Our target is a putative bacterial gamma-glutamylcyclotransferase: MELLFVYGTLREPAIQKKIFGRIIPGSPGVLHGYKISSKEFTDGIYPVIFPQEMDIVKGMVLEVTSSELSNCDEYEGDGYTRFKVTLESGKTAWVYTDVAFG

We start from this antibody Fv, numbered sequentially along each chain: VH: QVQLVQSGAELKKPGASVKLSCKASGYTLRRNGFSWVKQATGQGLEWIGEIIPFAGRIYYNEKFKGRATLTADKSTSTAYMELRSLRSEDSAVYFCARQGQYFALGIWGTGTTVTVSS VL: DIQMTQSPSSLSASVGDRVTITCKASDHIYKFLAWYQQKPGQAPRLLISGASILFTGVPSRFSGSGTGKDYTLTISSLQPEDFATYYCQQGYSDTSTFGGGTKVEIK

Here is the predicted structure of the unmutated complex.
Amino acid sequence: MELLFVYGTLREPAIQKKIFGRIIPGSPGVLHGYKISSKEFTDGIYPVIFPQEMDIVKGMVLEVTSSELSNCDEYEGDGYTRFKVTLESGKTAWVYTDVAFG
Amino acid sequence: QVQLVQSGAELKKPGASVKLSCKASGYTLRRNGFSWVKQATGQGLEWIGEIIPFAGRIYYNEKFKGRATLTADKSTSTAYMELRSLRSEDSAVYFCARQGQYFALGIWGTGTTVTVSS
Amino acid sequence: DIQMTQSPSSLSASVGDRVTITCKASDHIYKFLAWYQQKPGQAPRLLISGASILFTGVPSRFSGSGTGKDYTLTISSLQPEDFATYYCQQGYSDTSTFGGGTKVEIK
């Protein structure tokens, strides 16, 4: 099982059902040192995070399988990449952001 | 510069089948599913179904379930829709579209005209 | 299936008018609501996703709002190029549905 910190559409039960085949009752999470913003992509405007020492991002922590994490990679597409972060709780989780920051 | 290239117009008789293709080309930020949408002349949009190849999921409008079959070739980024037992009311333009955020349809093909006439 | 009731079915307006189109869902769709523009002979064009998120390249005179079952598309100052038919779509349930459409004609 992997931990995934989500701050965008992967929090939505309808998205989770289509991507994972199940709804994952995540827990609250906080990521320090990042700021949430928006970036224009060719298919829409999506949330991204970027380093900002004085800011935080609030989101959800999902416990996902390796297979489910692979589905997230496909869902997020080529414009996003994932990397590991330490959350306020002390837990290590994956997070997606703009490929330029990953 | 993402494009959906749809197969050419089809003229069919009642009772026949048709298989339409939709190839995604160019750069894409998301590897989401394909949706198929019907529009008869002078009519609104009717959702047929969607396929999410990487998740192995296919969803159908109940009206088309049993007659429509959605498939995809992930290696060529091509989606297919087969519609069997054609009727005159199946005459329409058939669009494919790529899903984006909130499963909204951000990129559309130009449509394939299917004419079913006796 | 979640039914989408779109109103009005048609309207006429002058350049510069504020135009409002509504969609009502038969059940909660939690902002999984998109708005499309379609001109004769063309494929639909996405305007708004997630009830209020403007799609890339769409003019800022278009805006969306709503929650629960009730959603609104607004054109703040109608332009001649806005003559088209507009559709809403819910993407919440396993079976997506479109509204019946609203034809906007420029006087």
């Amino acid at each position: 099982m992997e931990l995934l910190f989500v701050y965008g559409t992967l929090r939505e039960p309808a998205i989770q059902k289509k991507i994972f085949g199940r709804i994952i009752p995540g827990s609250p999470g906080v990521l320090h040192g990042y700021k949430i913003s928006s970036k224009e992509f060719t298919d829409g405007i999506y949330p991204v995070i970027f380093p900002q020492e004085m800011d935080i991002v609030k989101g959800m922590v999902l416990e996902v399988t390796s297979s489910e994490l692979s589905n997230c990679d496909e869902y997020e597409g080529d414009g996003y990449t994932r990397f590991k972060v330490t959350l306020e709780s002390g837990k290590t989780a994956w997070v997606y952001t703009d490929v330029a920051f990953g | 510069q993402v494009q959906l290239v749809q197969s050419g117009a089809e003229l069919k008789k009642p009772g026949a089948s048709v298989k339409l293709s939709c190839k995604a080309s160019g750069y894409t930020l998301r590897r989401n599913g394909f949706s198929w949408v019907k529009q008869a002349t002078g009519q609104g949009l009717e959702w047929i179904g969607e396929i999410i190849p990487f998740a192995g999921r296919i969803y159908y409008n109940e009206k088309f379930k049993g007659r429509a079959t959605l498939t995809a070739d992930k290696s060529t980024s091509t989606a297919y829709m087969e519609l069997r037992s054609l009727r005159s009311e199946d005459s329409a333009v058939y669009f494919c579209a790529r899903q984006g955020q909130y499963f909204a349809l951000g990129i559309w093909g130009t449509g394939t005209t299917v004419t079913v006439s006796s | 299936d979640i039914q989408m009731t779109q109103s009005p079915s048609s309207l006429s307006a002058s350049v510069g008018d504020r135009v409002t189109i509504t969609c009502k869902a038969s059940d909660h769709i939690y902002k999984f609501l998109a708005w499309y523009q379609q001109k004769p002979g063309q494929a639909p064009r996405l305007l708004i996703s997630g009830a209020s998120i403007l799609f890339t390249g769409v003019p800022s005179r278009f805006s969306g709002s709503g929650t629960g079952k009730d959603y609104t598309l607004t054109i703040s100052s109608l332009q001649p190029e806005d003559f088209a038919t507009y559709y809403c779509q819910q993407g919440y349930s396993d079976t997506s549905t479109f509204g019946g459409g609203t034809k906007v004609e420029i006087k």

All structures and binding effects here are model predictions, and experiments might show otherwise.

We begin in VH with Y to L at position 27 and R to P at position 31. Y27 rests against target D78, while R31 touches target E74 and forms a salt bridge with D78. Once these substitutions are made, the predicted interaction is undermined. No reliable pose emerges, so lost charge pairing and proline's rigidity are only possible explanations.

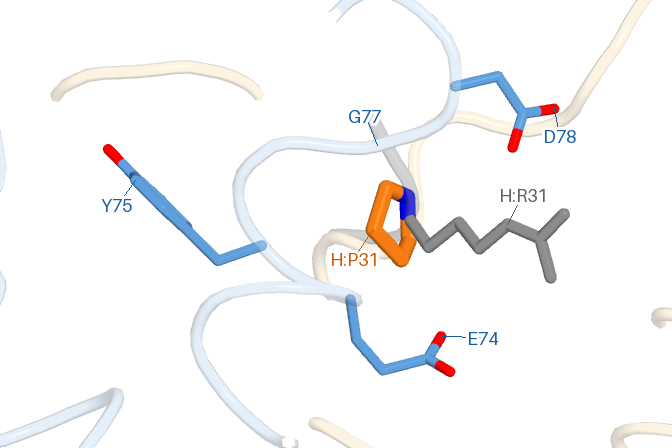
VH R31P near target E74, Y75 and D78, with the old side chain gray, the new one orange and target residues blue. In every panel, a dashed line is a polar contact in that particular model; some don't hold up in repeat predictions, and the text doesn't count them.

Next is G to L at VH position 100, where glycine grazes target Y46. This variant's predicted affinity falls below that of the current lead, still our starting design. Its placement is uncertain; perhaps the loop needs glycine's small size or flexibility.

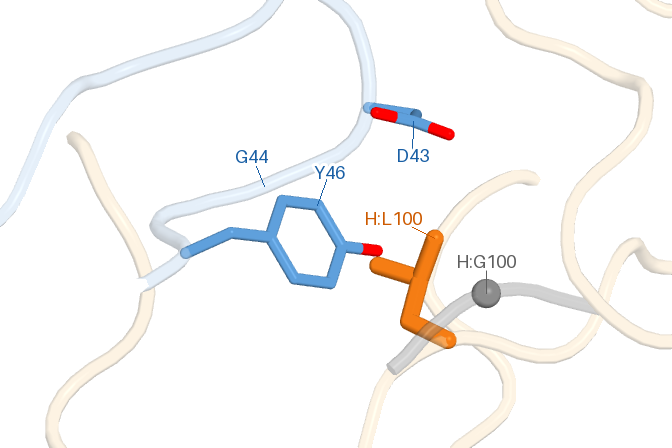
VH G100L near target D43, G44 and Y46.

Now take F to L at VH position 103 and G to A at 106. F103 lies against target I15 and K18, and G106 has no lasting contact. After these substitutions, the binder shows a predicted gain in affinity, and both carry forward. L103 keeps the same partners, A106 reaches target D43, and VH E50 now packs against K18. The fit may be snugger, though we cannot credit either substitution alone.

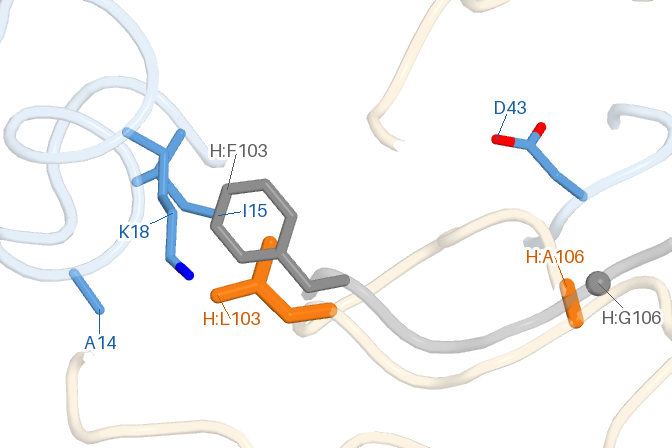
VH F103L and G106A near target I15, K18 and D43.

Consider R to K at VH position 57 with Y to F at 102. R57 hydrogen-bonds to the backbone of target K18 and F20, while Y102 brushes target E12. If we introduce both, binding is expected to weaken. The complex cannot be modelled with confidence, but lysine may be unable to reproduce arginine's spread of hydrogen bonds.

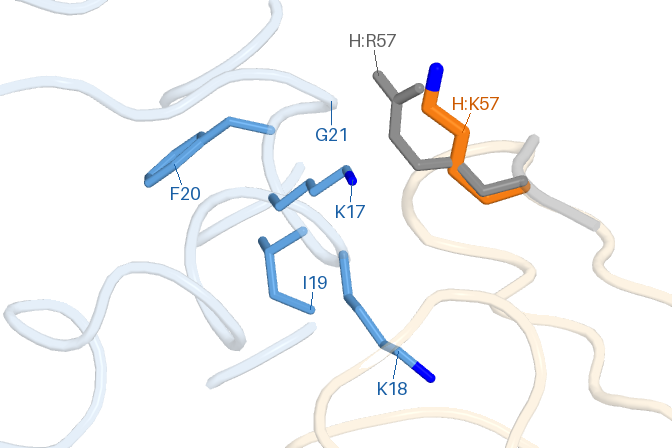
VH R57K near target K18, F20 and G21.

Then comes G to D at VH position 56 with Q to Y at 101. G56 has no regular partner; Q101 packs and hydrogen-bonds with target I45 and Y46. The predicted interaction is preserved, and we keep the current lead. D56 finds no partner either. Y101 gives up the I45 contacts and reaches target T9 and P47, while VH Y102 gains a hydrogen bond to E12, apparently an even trade.

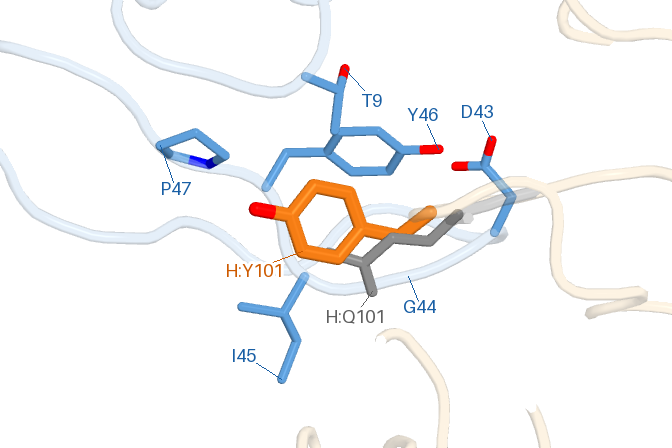
VH Q101Y near target T9, I45, Y46 and P47.

What about Q to Y at VH position 101 alone, beside target I45 and Y46? Predicted affinity matches the current lead, which stays. The ring spans target T9, I45, Y46 and P47, and the backbone bond to Y46 survives. Wider packing may just offset the lost hydrogen bond to I45.

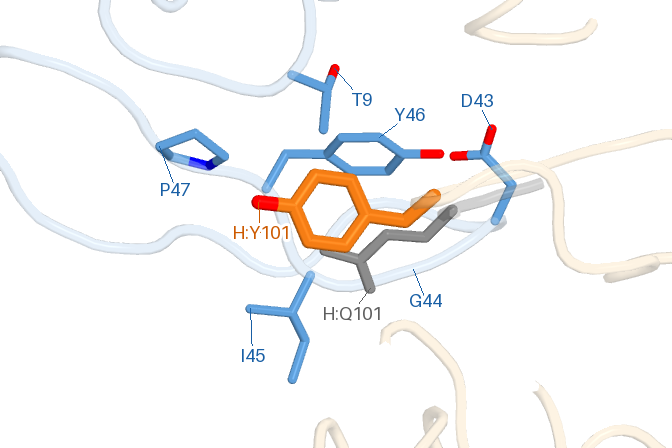
VH Q101Y near target T9, I45, Y46 and P47.

Over in VL, we make T to N at position 56 and D to Y at 94. T56 hydrogen-bonds to target E40, and D94 forms a salt bridge with target K17. The binder shows a predicted loss in affinity. Both new residues touch the same partners without those polar bonds, and either loss could be responsible.

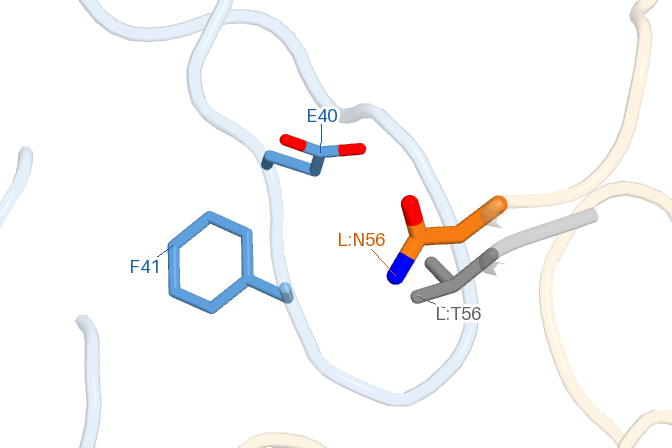
VL T56N near target E40 and F41.

Back in VH, try Y to M at position 102, which only skims target E12. Binding is expected to stay about the same, so the current lead stands. M102 makes no persistent contact, and VH Y59 slips off target K18. The tyrosine seems to contribute little here.

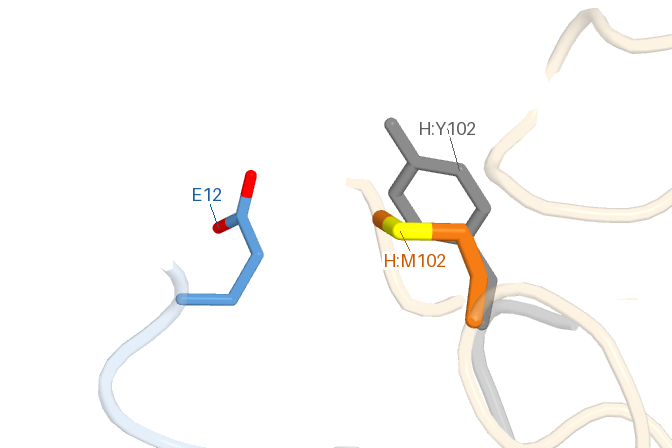
VH Y102M near target E12.

Next we pair G to L at VH position 33 with Q to A at 99. G33 has no stable contact, and Q99 just reaches target K18. Once both are in, the predicted interaction is strengthened, and this becomes the current lead. L33 grazes target Y75, A99 has no steady partner, and VH E50 loses its packing on K18. These contacts don't explain the gain.

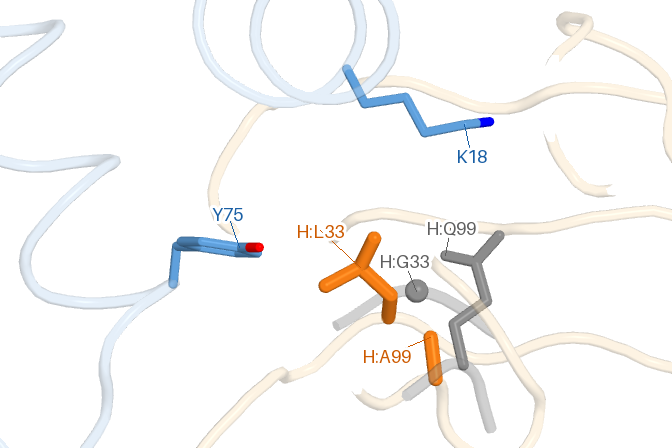
VH G33L and Q99A near target K18 and Y75.

Now F to R at VL position 32, where the ring covers target E12, A14 and I15. Predicted affinity drops relative to the current lead. R32 forms a salt bridge with E12 but abandons the packing, and VL Y92 loses A14 too. Despite some added VH contacts, a charge pair seems a poor exchange for covering this largely nonpolar patch.

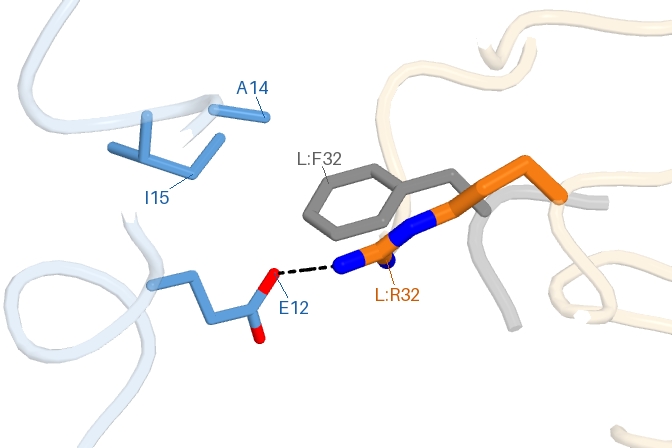
VL F32R near target E12, A14 and I15.

Take Y to I at VH position 27 and A to S at 55. Y27 now only brushes target D78, and A55 lightly touches target K18, I19 and N71. We see a predicted loss in affinity. I27 loses its contact, S55 keeps the same light ones, and VH R57 stops packing against K18. With contacts also gained elsewhere, the cause is unclear.

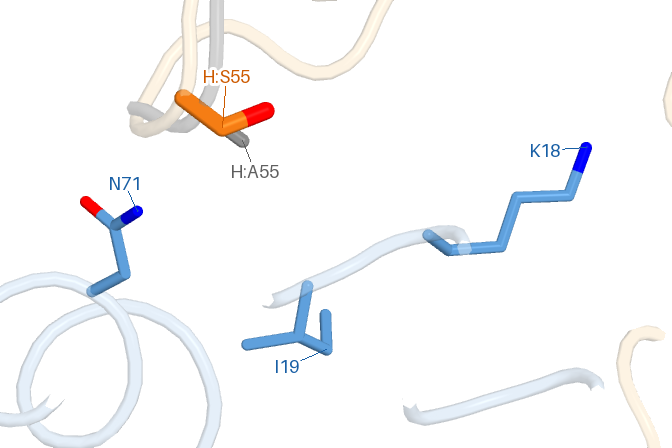
VH A55S near target K18, I19 and N71.

We return to Q to Y at VH position 101, where glutamine now touches target Y46 and hydrogen-bonds to the I45 backbone. If we introduce it here, binding is expected to improve, and it carries forward. Y101 lies against target T9, Y46 and P47 and bonds to Y46 through its backbone. These resemble its contacts when it made no difference, so the changes at VH 33 and 99 may have altered what the ring is worth.

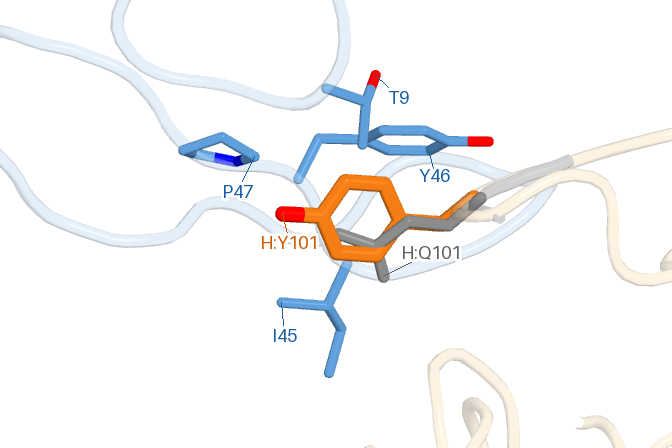
VH Q101Y near target T9, I45, Y46 and P47.

We also revisit Y to M at VH position 102, whose ring now presses on target T9 and E12. The predicted interaction is strengthened, giving us a new current lead. M102 has no lasting contact, but neighbouring Y101 trades target P47 for a backbone hydrogen bond with target D43. Perhaps a flexible neighbour lets Y101 settle better, a benefit unavailable when position 101 was glutamine.

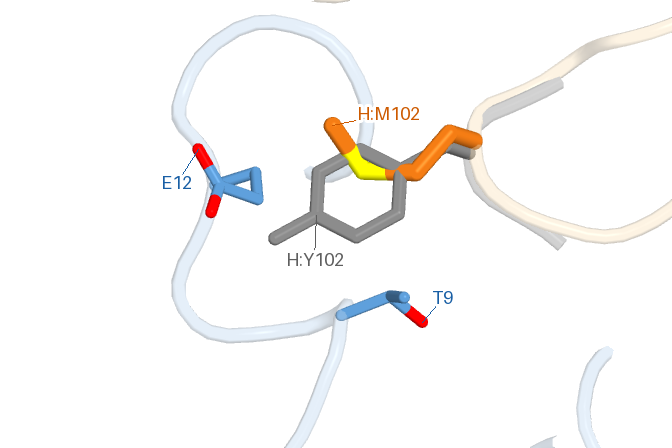
VH Y102M near target T9 and E12.

Consider R to M at VH position 30 with F to H at 54. R30 packs among target F41, D43, Y46 and Y80, with a salt bridge and hydrogen bond to E76. F54 sits against target I19, N71, E74 and Y75. Predicted affinity falls sharply. M30 retains only D43, and H54 only E74. Two likely anchors are stripped at once, so we cannot divide the blame.

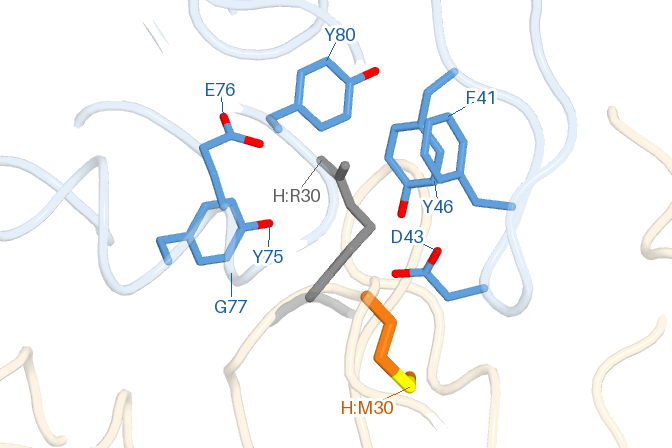
VH R30M near target F41, D43, Y46, E76 and Y80.

Next is D to S at VL position 94, the salt-bridge partner of target K17. The binder shows predicted parity with the current lead, which we keep. S94 merely grazes target K18, so the bridge looks dispensable. That suggests the earlier VL pair suffered from the change at 56 or from tyrosine's bulk at 94.

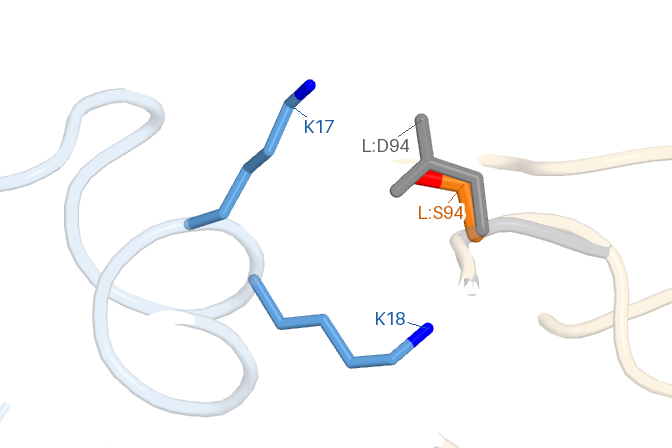
VL D94S near target K17 and K18.

Now F to I at VH position 54 and Y to F at 101. F54 contacts target I19, N71, E74 and Y75; Y101 packs against target T9 and Y46, with backbone bonds to D43 and Y46. Binding is expected to weaken greatly. F101 keeps all those contacts, whereas I54 holds only E74. Position 54 is the likelier culprit, although neither substitution is isolated.

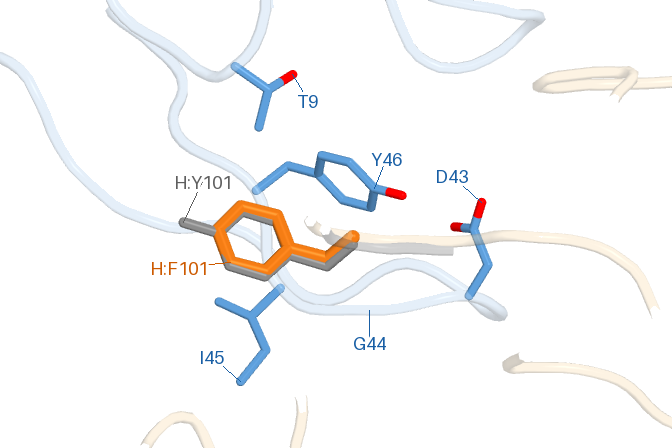
VH Y101F near target T9, D43 and Y46.

Then we make L to K at VH position 103, which nestles against target I15 and K18. The predicted interaction is severely undermined, and no dependable pose remains. A positive charge beside nonpolar I15 and positive K18 is plausibly unwelcome.

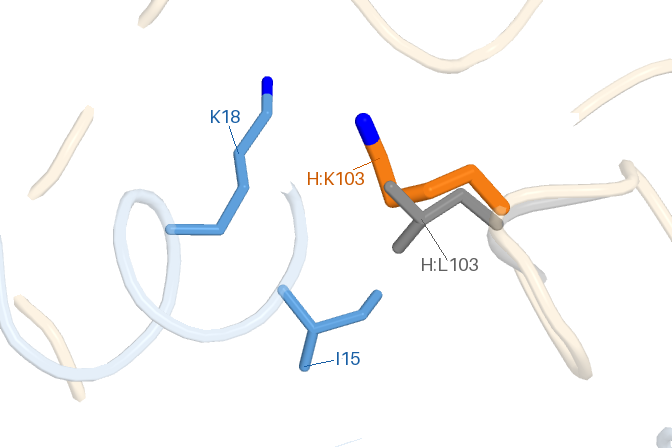
VH L103K near target I15 and K18.

The best design overall carries VH substitutions G33L, Q99A, Q101Y, Y102M, F103L and G106A. It has a confidently modelled interface and is predicted to bind far better than the start: VH: QVQLVQSGAELKKPGASVKLSCKASGYTLRRNLFSWVKQATGQGLEWIGEIIPFAGRIYYNEKFKGRATLTADKSTSTAYMELRSLRSEDSAVYFCARAGYMLALAIWGTGTTVTVSS VL: DIQMTQSPSSLSASVGDRVTITCKASDHIYKFLAWYQQKPGQAPRLLISGASILFTGVPSRFSGSGTGKDYTLTISSLQPEDFATYYCQQGYSDTSTFGGGTKVEIK

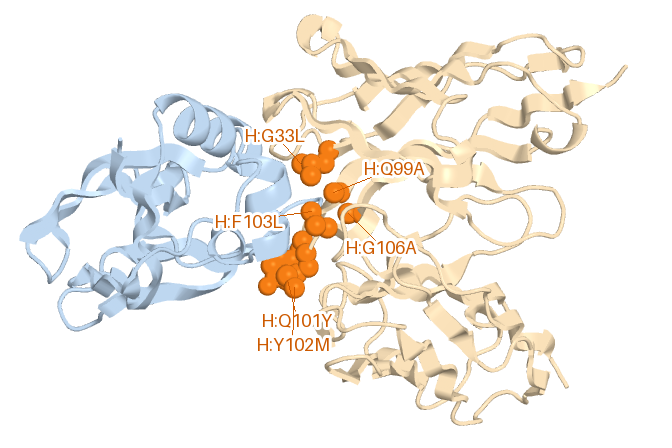
The final complex, with the target pale blue, the binder pale orange and side chains that differ from the start as orange spheres.

So what does this target want? Around its helical residues A14, I15 and K18, the predictions favor nonpolar cover from VL F32 and VH L103, and disfavor positive charges at either position. Beside target T9 and Y46, they favor tyrosine at VH 101 and methionine at 102, though each helps only after other substitutions are in place.

On evidence from paired substitutions, they also favor keeping VH F54 against target I19 and Y75, VH R30 at E76, VH R57 along the K18 to F20 backbone, and VL T56 at E40. The salt bridge from VL D94 appears optional. Finally, they argue against bulk at VH 100, and against trading broad packing for a lone charge pair.